Substitutions in an antibody against a TusA family sulfurtransferase

The surface this antibody covered was a helix with a hydrophobic face and several lysines, flanked by loops and a second helix that contributed acidic side chains and exposed backbone. It belonged to a TusA family sulfurtransferase from Bacilli, and the binder was an Fv of 237 residues. Every structure and every effect on binding described here was predicted by a model, not measured.

Target sequence: MSVDKVLDVKGLACPMIVKTKKAMDELEPGQVLEIYATDKGAKNDLTAWAKSSGHELLKHEEENGVLKS

Starting Fv: VH: QVQLVQSGAEVKKPGASVKVSCRASGYISELDSISWVRQAPGQGLEWMGWIFPTVDVSDYSQKLQGRVTMTTDTSTNTVYMELRTLQSDDTAVYYCARIEYSDDPDDSSKNTFVWGQGTTVTVSS VL: DVVMTQSPLSLPVTLGQPASISCRSSQSLVNYYGNNLLNWFQQGPGQSPRRLIYKASNRDSGVPDRFSGSGSGTDFTLKISRVEAEDVGVYYCMQDISSRLTFGGGTKVEIK

Structure prediction before any mutation:
């Protein structure tokens, strides 16, 4: 799987969603963002945000997630 | 110095909705959130949700999910909190609070935390 | 959600004496960088809350140095070295390790 951008938000909570939105906004449709986050609550928030925002969650592993614009 | 000014007191009947405004007197950046916190008479503080007004991202407490909506009017630096299907136990003082997060990757620089004056909402039959 | 438990619920204190308030969390508040994301707020009678302490031990701007925070992981303490009349009110801890913020139940400080 080809990743177009990587975002490291380990250690963040609320600001993580804002940084994810900004990173996705810089991508063209169909491009892929890989995100590193360690807070369990933050990962759940990312999943919910991706669904409500019309982004596709391609995979979710223990320390990372992959979103498609 | 940033100040938050909230709309005035409201009296509502059960089943109605209330919409409380919170106007910021200064610039709101992309890393500034407005949280809403309520306090029932004689009770503690209960977080309701937050919104980052500039990027229009919000999240709500699990308890209130589906009943609360937060929106923004960036032209007036105002955030709105709407609570629907009011019950008597929604009687509380509703506060908005601005949190200015750091741009620092490890979140080690100072942030600010400022509260509005509160809005009393009374739900009675 | 992270559960925050404060003790005591009520704390009568003689003017000029120390006060100590405990806060416990249901899970660690330490983030990836080692910061304890625990805040303390003070609410005087009829007033909005104000923050005293952030990141467990850092005083917010304008907070007198008689207030100090300590602790790590799941156990935290707010201390007032010498209680003054203006310190009456309710004190709350709050975690922001999670995007869903939660408060402790509060500790009412009174002069006896």
């Amino acid at each position: 799987m080809s990743v177009d951008k990587v975002l490291d938000v380990k250690g963040l909570a609320c600001p993580m969603i804002v940084k994810t939105k900004k990173a996705m906004d810089e991508l063209e449709p169909g491009q892929v963002l890989e995100i590193y986050a360690t807070d369990k609550g933050a990962k759940n928030d990312l999943t919910a945000w991706a669904k409500s925002s019309g982004h596709e969650l391609l995979k979710h592993e223990e320390e990372n997630g992959v979103l498609k614009s | 110095q940033v100040q938050l000014v909230q709309s005035g007191a409201e009296v509502k009947k059960p089943g109605a909705s209330v919409k409380v405004s919170c106007r910021a007197s200064g610039y709101i950046s992309e890393l500034d959130s407005i949280s809403w916190v309520r306090q029932a008479p004689g009770q503690g503080l209960e977080w309701m949700g937050w919104i980052f007004p500039t990027v229009d991202v919000s999240d709500y407490s699990q308890k209130l999910q589906g009943r609360v909506t937060m929106t923004t009017d960036t032209s007036t630096n105002t955030v709105y909190m709407e609570l629907r299907t009011l019950q008597s136990d929604d009687t509380a003082v509703y506060y908005c609070a601005r949190i200015e997060y750091s741009d620092d990757p490890d979140d080690s620089s100072k942030n600010t935390f400022v509260w509005g004056q509160g809005t009393t909402v009374t739900v009675s039959s | 959600d992270v559960v925050m438990t404060q003790s005591p619920l009520s704390l009568p204190v003689t003017l000029g004496q120390p006060a100590s308030i405990s806060c416990r969390s249901s899970q660690s508040l330490v983030n990836y960088y080692g910061n304890n994301l625990l805040n303390w707020f003070q609410q005087g009678p009829g007033q909005s809350p104000r923050r005293l302490i952030y990141k467990a031990s850092n005083r917010d701007s304008g907070v007198p140095d008689r207030f100090s925070g300590s602790g790590s992981g799941t156990d935290f303490t707010l201390k007032i070295s010498r209680v003054e009349a203006e310190d009456v009110g309710v004190y709350y801890c709050m975690q922001d390790i999670s995007s869903r913020l939660t408060f402790g139940g509060g500790t009412k400080v009174e002069i006896k």

Binder residues carry H: or L: for the heavy or light chain, and target residues have no prefix. Numbering runs sequentially along each chain. Each mutant was built on the running best, initially the starting Fv, and compared with it.

The first mutant, H:E30I/L:Y32E, replaced a CDR-H1 glutamate that formed a salt bridge with K22 and a CDR-L1 tyrosine that lay against K10 and T38. Predicted affinity fell. The model could not place the mutant reliably, so the missing salt bridge was only one possible cause.

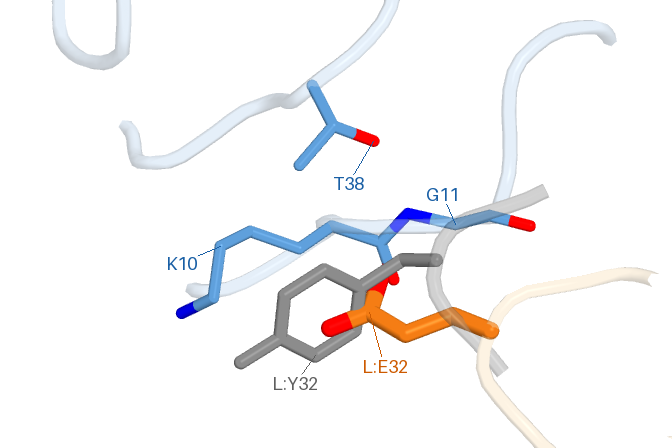
L:Y32E beside K10, G11 and T38, with the old side chain gray, the new one orange and target residues blue. The close-ups each come from a single predicted structure, whose polar contacts are dashed; a bond that most other predictions lack is treated as absent in the text.

H:Y101R/L:S99P changed a CDR-H3 tyrosine resting on C14 and P15, and a CDR-L3 serine that touched C14 and hydrogen-bonded to D45. This form was predicted to grip less tightly. No dependable structure emerged, though charge may have suited that nonpolar spot poorly, and proline cannot donate a hydrogen bond.

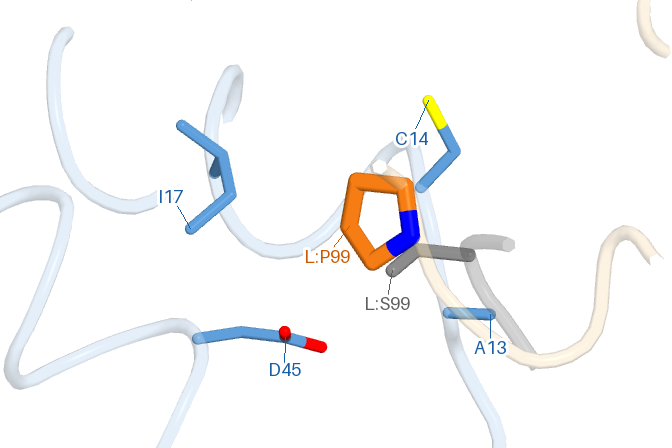
L:S99P with A13, C14, I17 and D45.

H:W50N/H:Y101N put asparagines in place of two aromatic residues that both met C14. The computed verdict was a loss. The binding geometry was uncertain, but small polar side chains would plausibly cover the cysteine less well than rings.

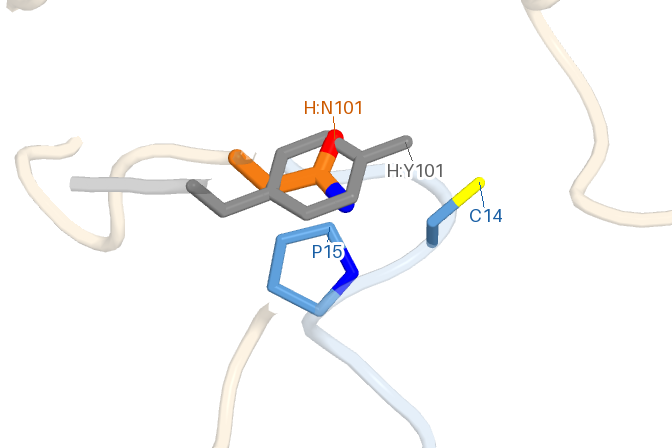
H:Y101N with C14 and P15.

L:Y32V/L:S99T altered the tyrosine on K10 and T38 and the serine on C14 and D45. With these substitutions, predicted affinity was about the same, and the running best stayed. Valine kept both contacts and added a backbone hydrogen bond to D39, suggesting that the ring was dispensable. Threonine touched A13, C14 and D45, bonding to the last through its own backbone.

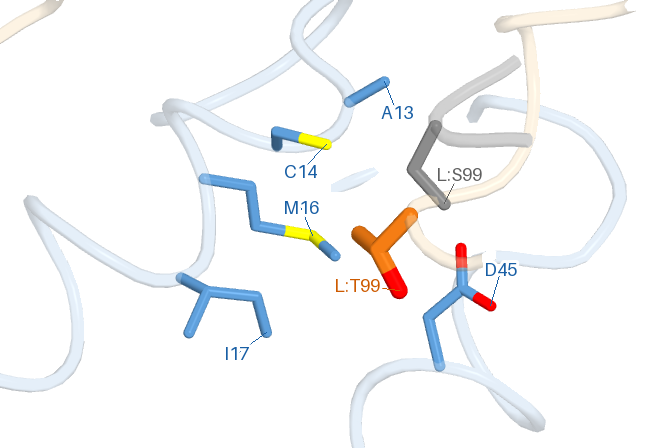
L:S99T with A13, C14, I17 and D45.

H:Y101M/L:N31S exchanged the tyrosine over C14 and P15 along with a CDR-L1 asparagine that hydrogen-bonded to the backbone of G11. The pair was unfavorable for modelled binding. Without a trustworthy placement, there were no new contacts to explain why.

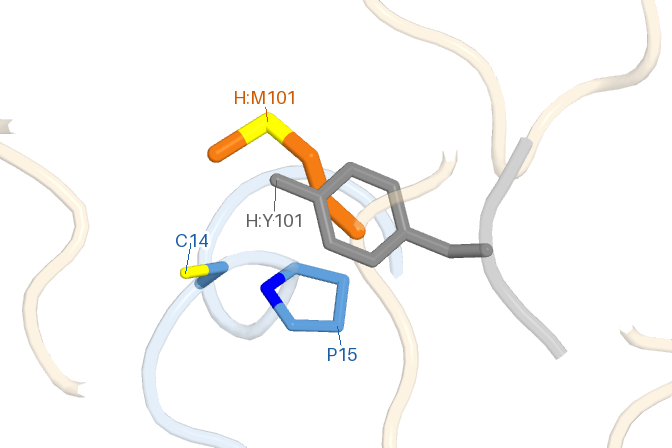
H:Y101M with C14 and P15.

H:E30R/L:N31D reversed the charge paired with K22 and made the asparagine on G11 acidic. The predicted outcome was a decline. Again the model settled on no clear arrangement, although an arginine facing a lysine could have turned attraction into repulsion.

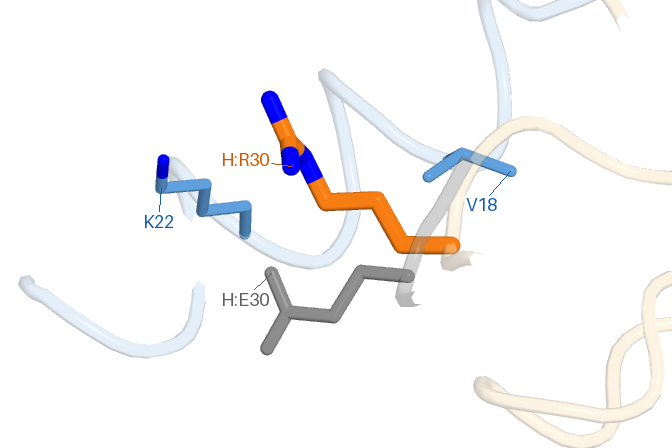
H:E30R with V18 and K22.

H:D106T/L:S99I changed a CDR-H3 aspartate with no persistent target contact and the serine on C14 and D45. Predicted affinity rose, and this became the running best. Isoleucine lay against C14, I17 and D45, with a backbone hydrogen bond to D45, and H:W50 also reached I17. H:T106 still had no steady partner. Fuller hydrophobic coverage of the helix was the likely reason, since threonine at L:99 had not reached I17, but neither substitution was tested alone.

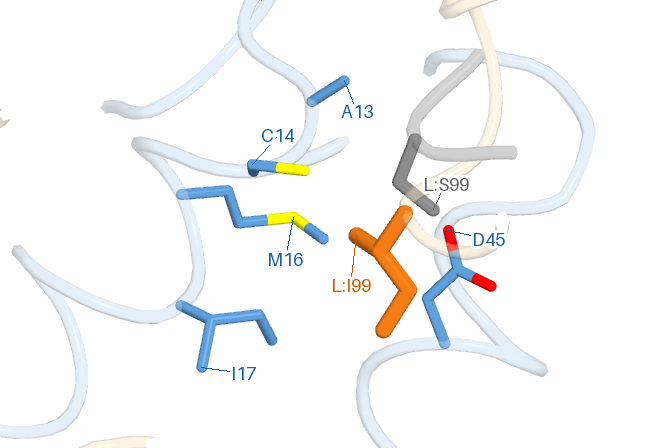
L:S99I with A13, C14, I17 and D45.

H:L31Y/L:Y32E replaced a CDR-H1 leucine on P15 and V18 and the tyrosine that now touched K10 and bonded through its backbone to D39. This form was expected to hold the target less tightly. The new tyrosine added K19 to the leucine's contacts, while glutamate met K10 and T38 and bonded to the G11 backbone. Those contacts did not explain the loss.

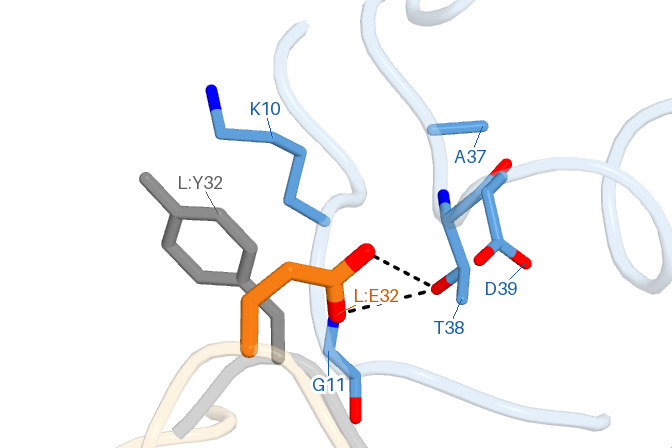
L:Y32E with K10, G11, T38 and D39.

L:Y32L/L:I97A changed that same tyrosine and shortened a CDR-L3 isoleucine that only grazed A13. The model's verdict was roughly neutral, and neither substitution was kept. Leucine retained K10 without the D39 bond, and alanine still brushed A13. H:V57 gained W49 while L:N31 lost its packing against G11, so small changes may have cancelled.

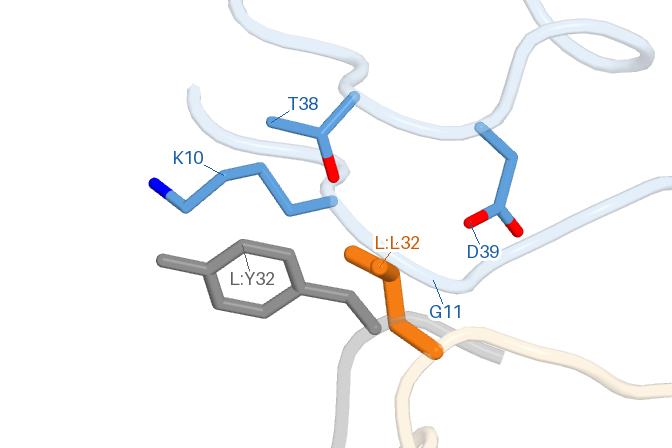
L:Y32L with K10, G11, T38 and D39.

H:S102P/L:N31H replaced a CDR-H3 serine in faint contact with L12 and P15, and the asparagine bonded to G11. Here predicted affinity dropped sharply. Histidine kept the G11 bond and added L12, proline made no lasting contact, and L:Y32 gained G11 and T38 but lost its bond to D39. Proline may have distorted its loop, or histidine may have displaced its neighbor.

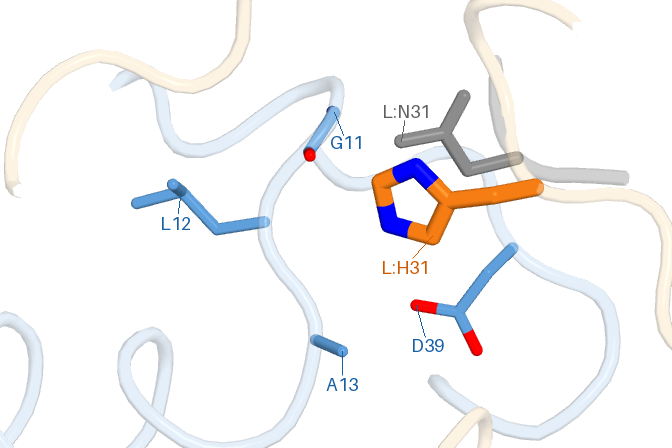
L:N31H with G11, L12, A13 and D39.

L:I97Y/L:S98R changed adjacent CDR-L3 residues that skimmed A13 and, for the serine, D45. The pair was favorable for predicted binding and joined the running best. Tyrosine lay against D39 and G41, arginine formed a salt bridge with D45, and both hydrogen-bonded to the G41 backbone. The longer side chains apparently bridged a gap to this acidic region, where glycine left the backbone accessible.

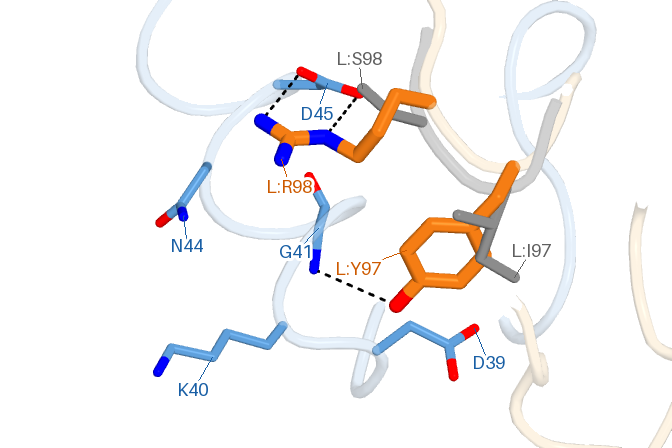
L:I97Y/L:S98R with D39, G41, N44 and D45.

H:Y101T/L:L37M altered the tyrosine on C14 and P15 and a CDR-L1 leucine that scarcely reached G11. The result was a decline in modelled binding. Threonine only brushed P15, and methionine found no stable contact. Lost aromatic coverage would fit all the replacements tried at H:101, though each came with a second substitution.

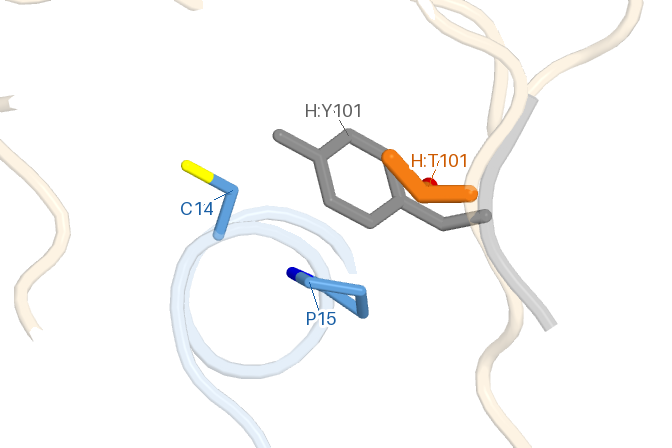
H:Y101T with C14 and P15.

H:F52L/L:Y97L put leucines in place of a CDR-H2 phenylalanine on C14 and V18 and the tyrosine on D39 and G41. Predicted affinity fell steeply. H:L52 touched I17 and V18 but left C14, L:L97 merely grazed A13, and L:R98 lost its packing against D45. Although H:V55 gained K21, removing both rings probably loosened two parts of the interface at once.

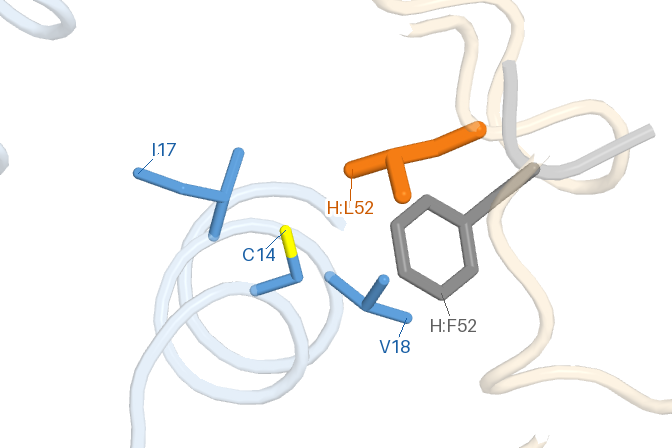
H:F52L with C14, I17 and V18.

L:N31R/L:Y32E replaced the asparagine bonded to G11 and the tyrosine contacting K10, T38 and D39. This form was predicted to grip more tightly and became the running best. Arginine made a salt bridge with D39 and bonded to the L12 backbone. Glutamate bonded to the backbone at G11, T38 and D39, and L:Y97 gained a bond to D39, although H:D103 lost a salt bridge with K19. The glutamate sat close to the like charge of D39, which arginine may have offset. That could explain why L:Y32E had appeared in two losing mutants without it.

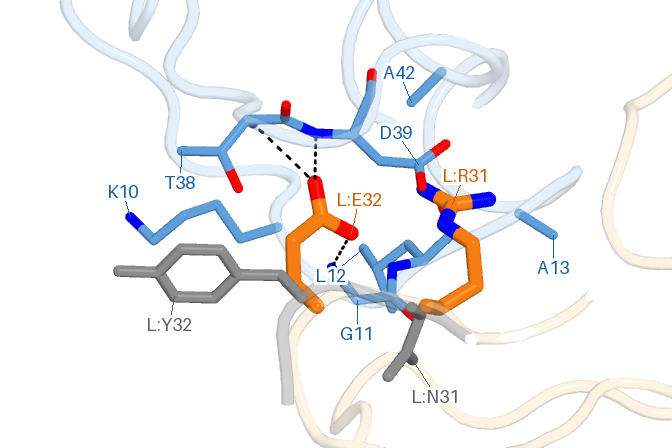
L:N31R/L:Y32E with K10, G11, L12, T38 and D39.

H:L31D/L:R31N made the leucine on V18 acidic and reverted the arginine that held L12 and D39. The computed verdict was a large loss. Aspartate had no steady contact, asparagine bonded only to G11, L:E32 lost its hold on G11, and H:E30 lost its packing against K22. Giving up a hydrophobic contact and the D39 salt bridge could both have contributed.

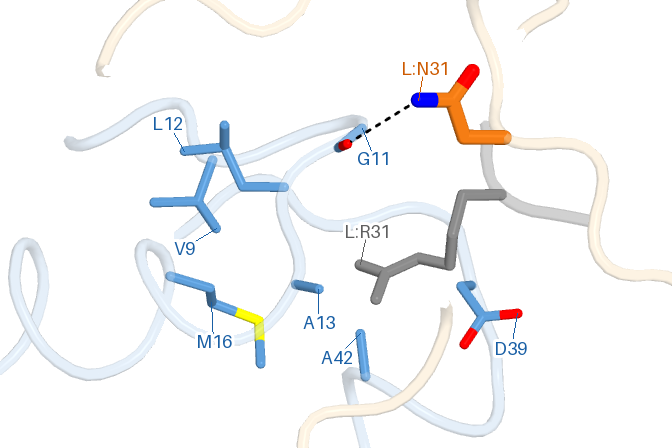
L:R31N with G11, L12, A13 and D39.

L:R31N/L:Y33W removed the same arginine from L12 and D39 while enlarging a CDR-L1 tyrosine on K10 and G11. With this pair, predicted affinity slid a long way. Asparagine made no persistent contact, tryptophan kept only G11, and L:E32 lost K10 and G11. New heavy-chain contacts with W49 and K19 did not compensate. Both reversions suggested that arginine helped position the glutamate, though neither isolated it.

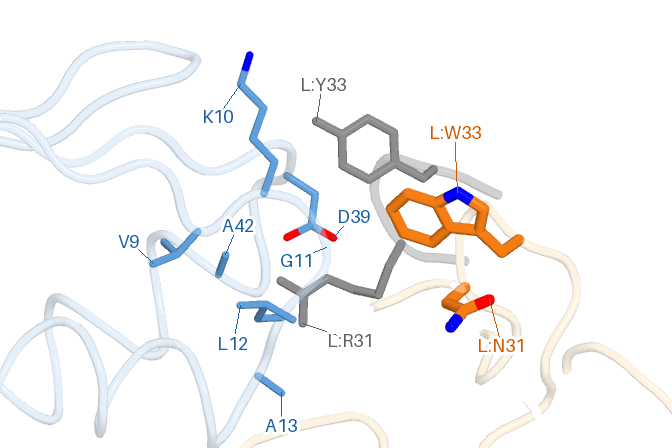
L:R31N/L:Y33W with K10, G11, L12 and D39.

The best design overall carried H:D106T/L:N31R/L:Y32E/L:I97Y/L:S98R/L:S99I. Its predicted binding was far better than that of the starting Fv, with moderate confidence in the modelled interface.

Final Fv: VH: QVQLVQSGAEVKKPGASVKVSCRASGYISELDSISWVRQAPGQGLEWMGWIFPTVDVSDYSQKLQGRVTMTTDTSTNTVYMELRTLQSDDTAVYYCARIEYSDDPTDSSKNTFVWGQGTTVTVSS VL: DVVMTQSPLSLPVTLGQPASISCRSSQSLVREYGNNLLNWFQQGPGQSPRRLIYKASNRDSGVPDRFSGSGSGTDFTLKISRVEAEDVGVYYCMQDYRIRLTFGGGTKVEIK

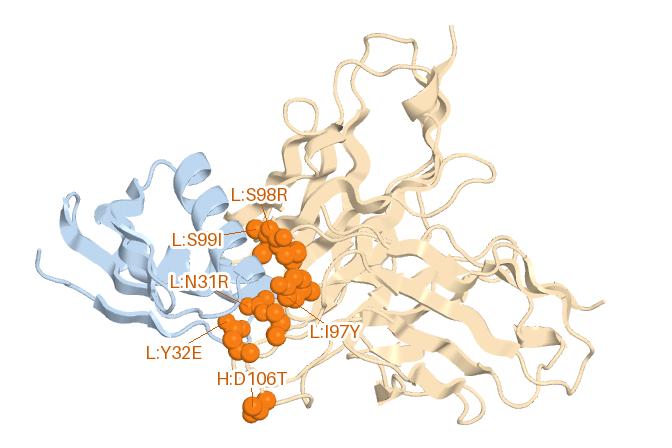
The whole final complex, with the target pale blue, the binder pale orange and side chains that differ from the start as orange spheres.

Against this target, the predictions favored hydrophobic cover from C14 to V18: aromatic rings at H:50, H:52 and H:101, leucine at H:31 and isoleucine at L:99. Around that patch they favored complementary charges, with glutamate at H:30 for K22 and arginines at L:31 and L:98 for D39 and D45. Exposed backbone was best met by tyrosine at L:97 and glutamate at L:32, the latter only alongside arginine at L:31, while L:Y33 covered K10 and G11. Because substitutions came in pairs, these individual preferences remained inferences. The predictions argued against stripping rings from around C14, putting charge on the hydrophobic face, breaking those three salt bridges, or placing proline at H:102 or L:99.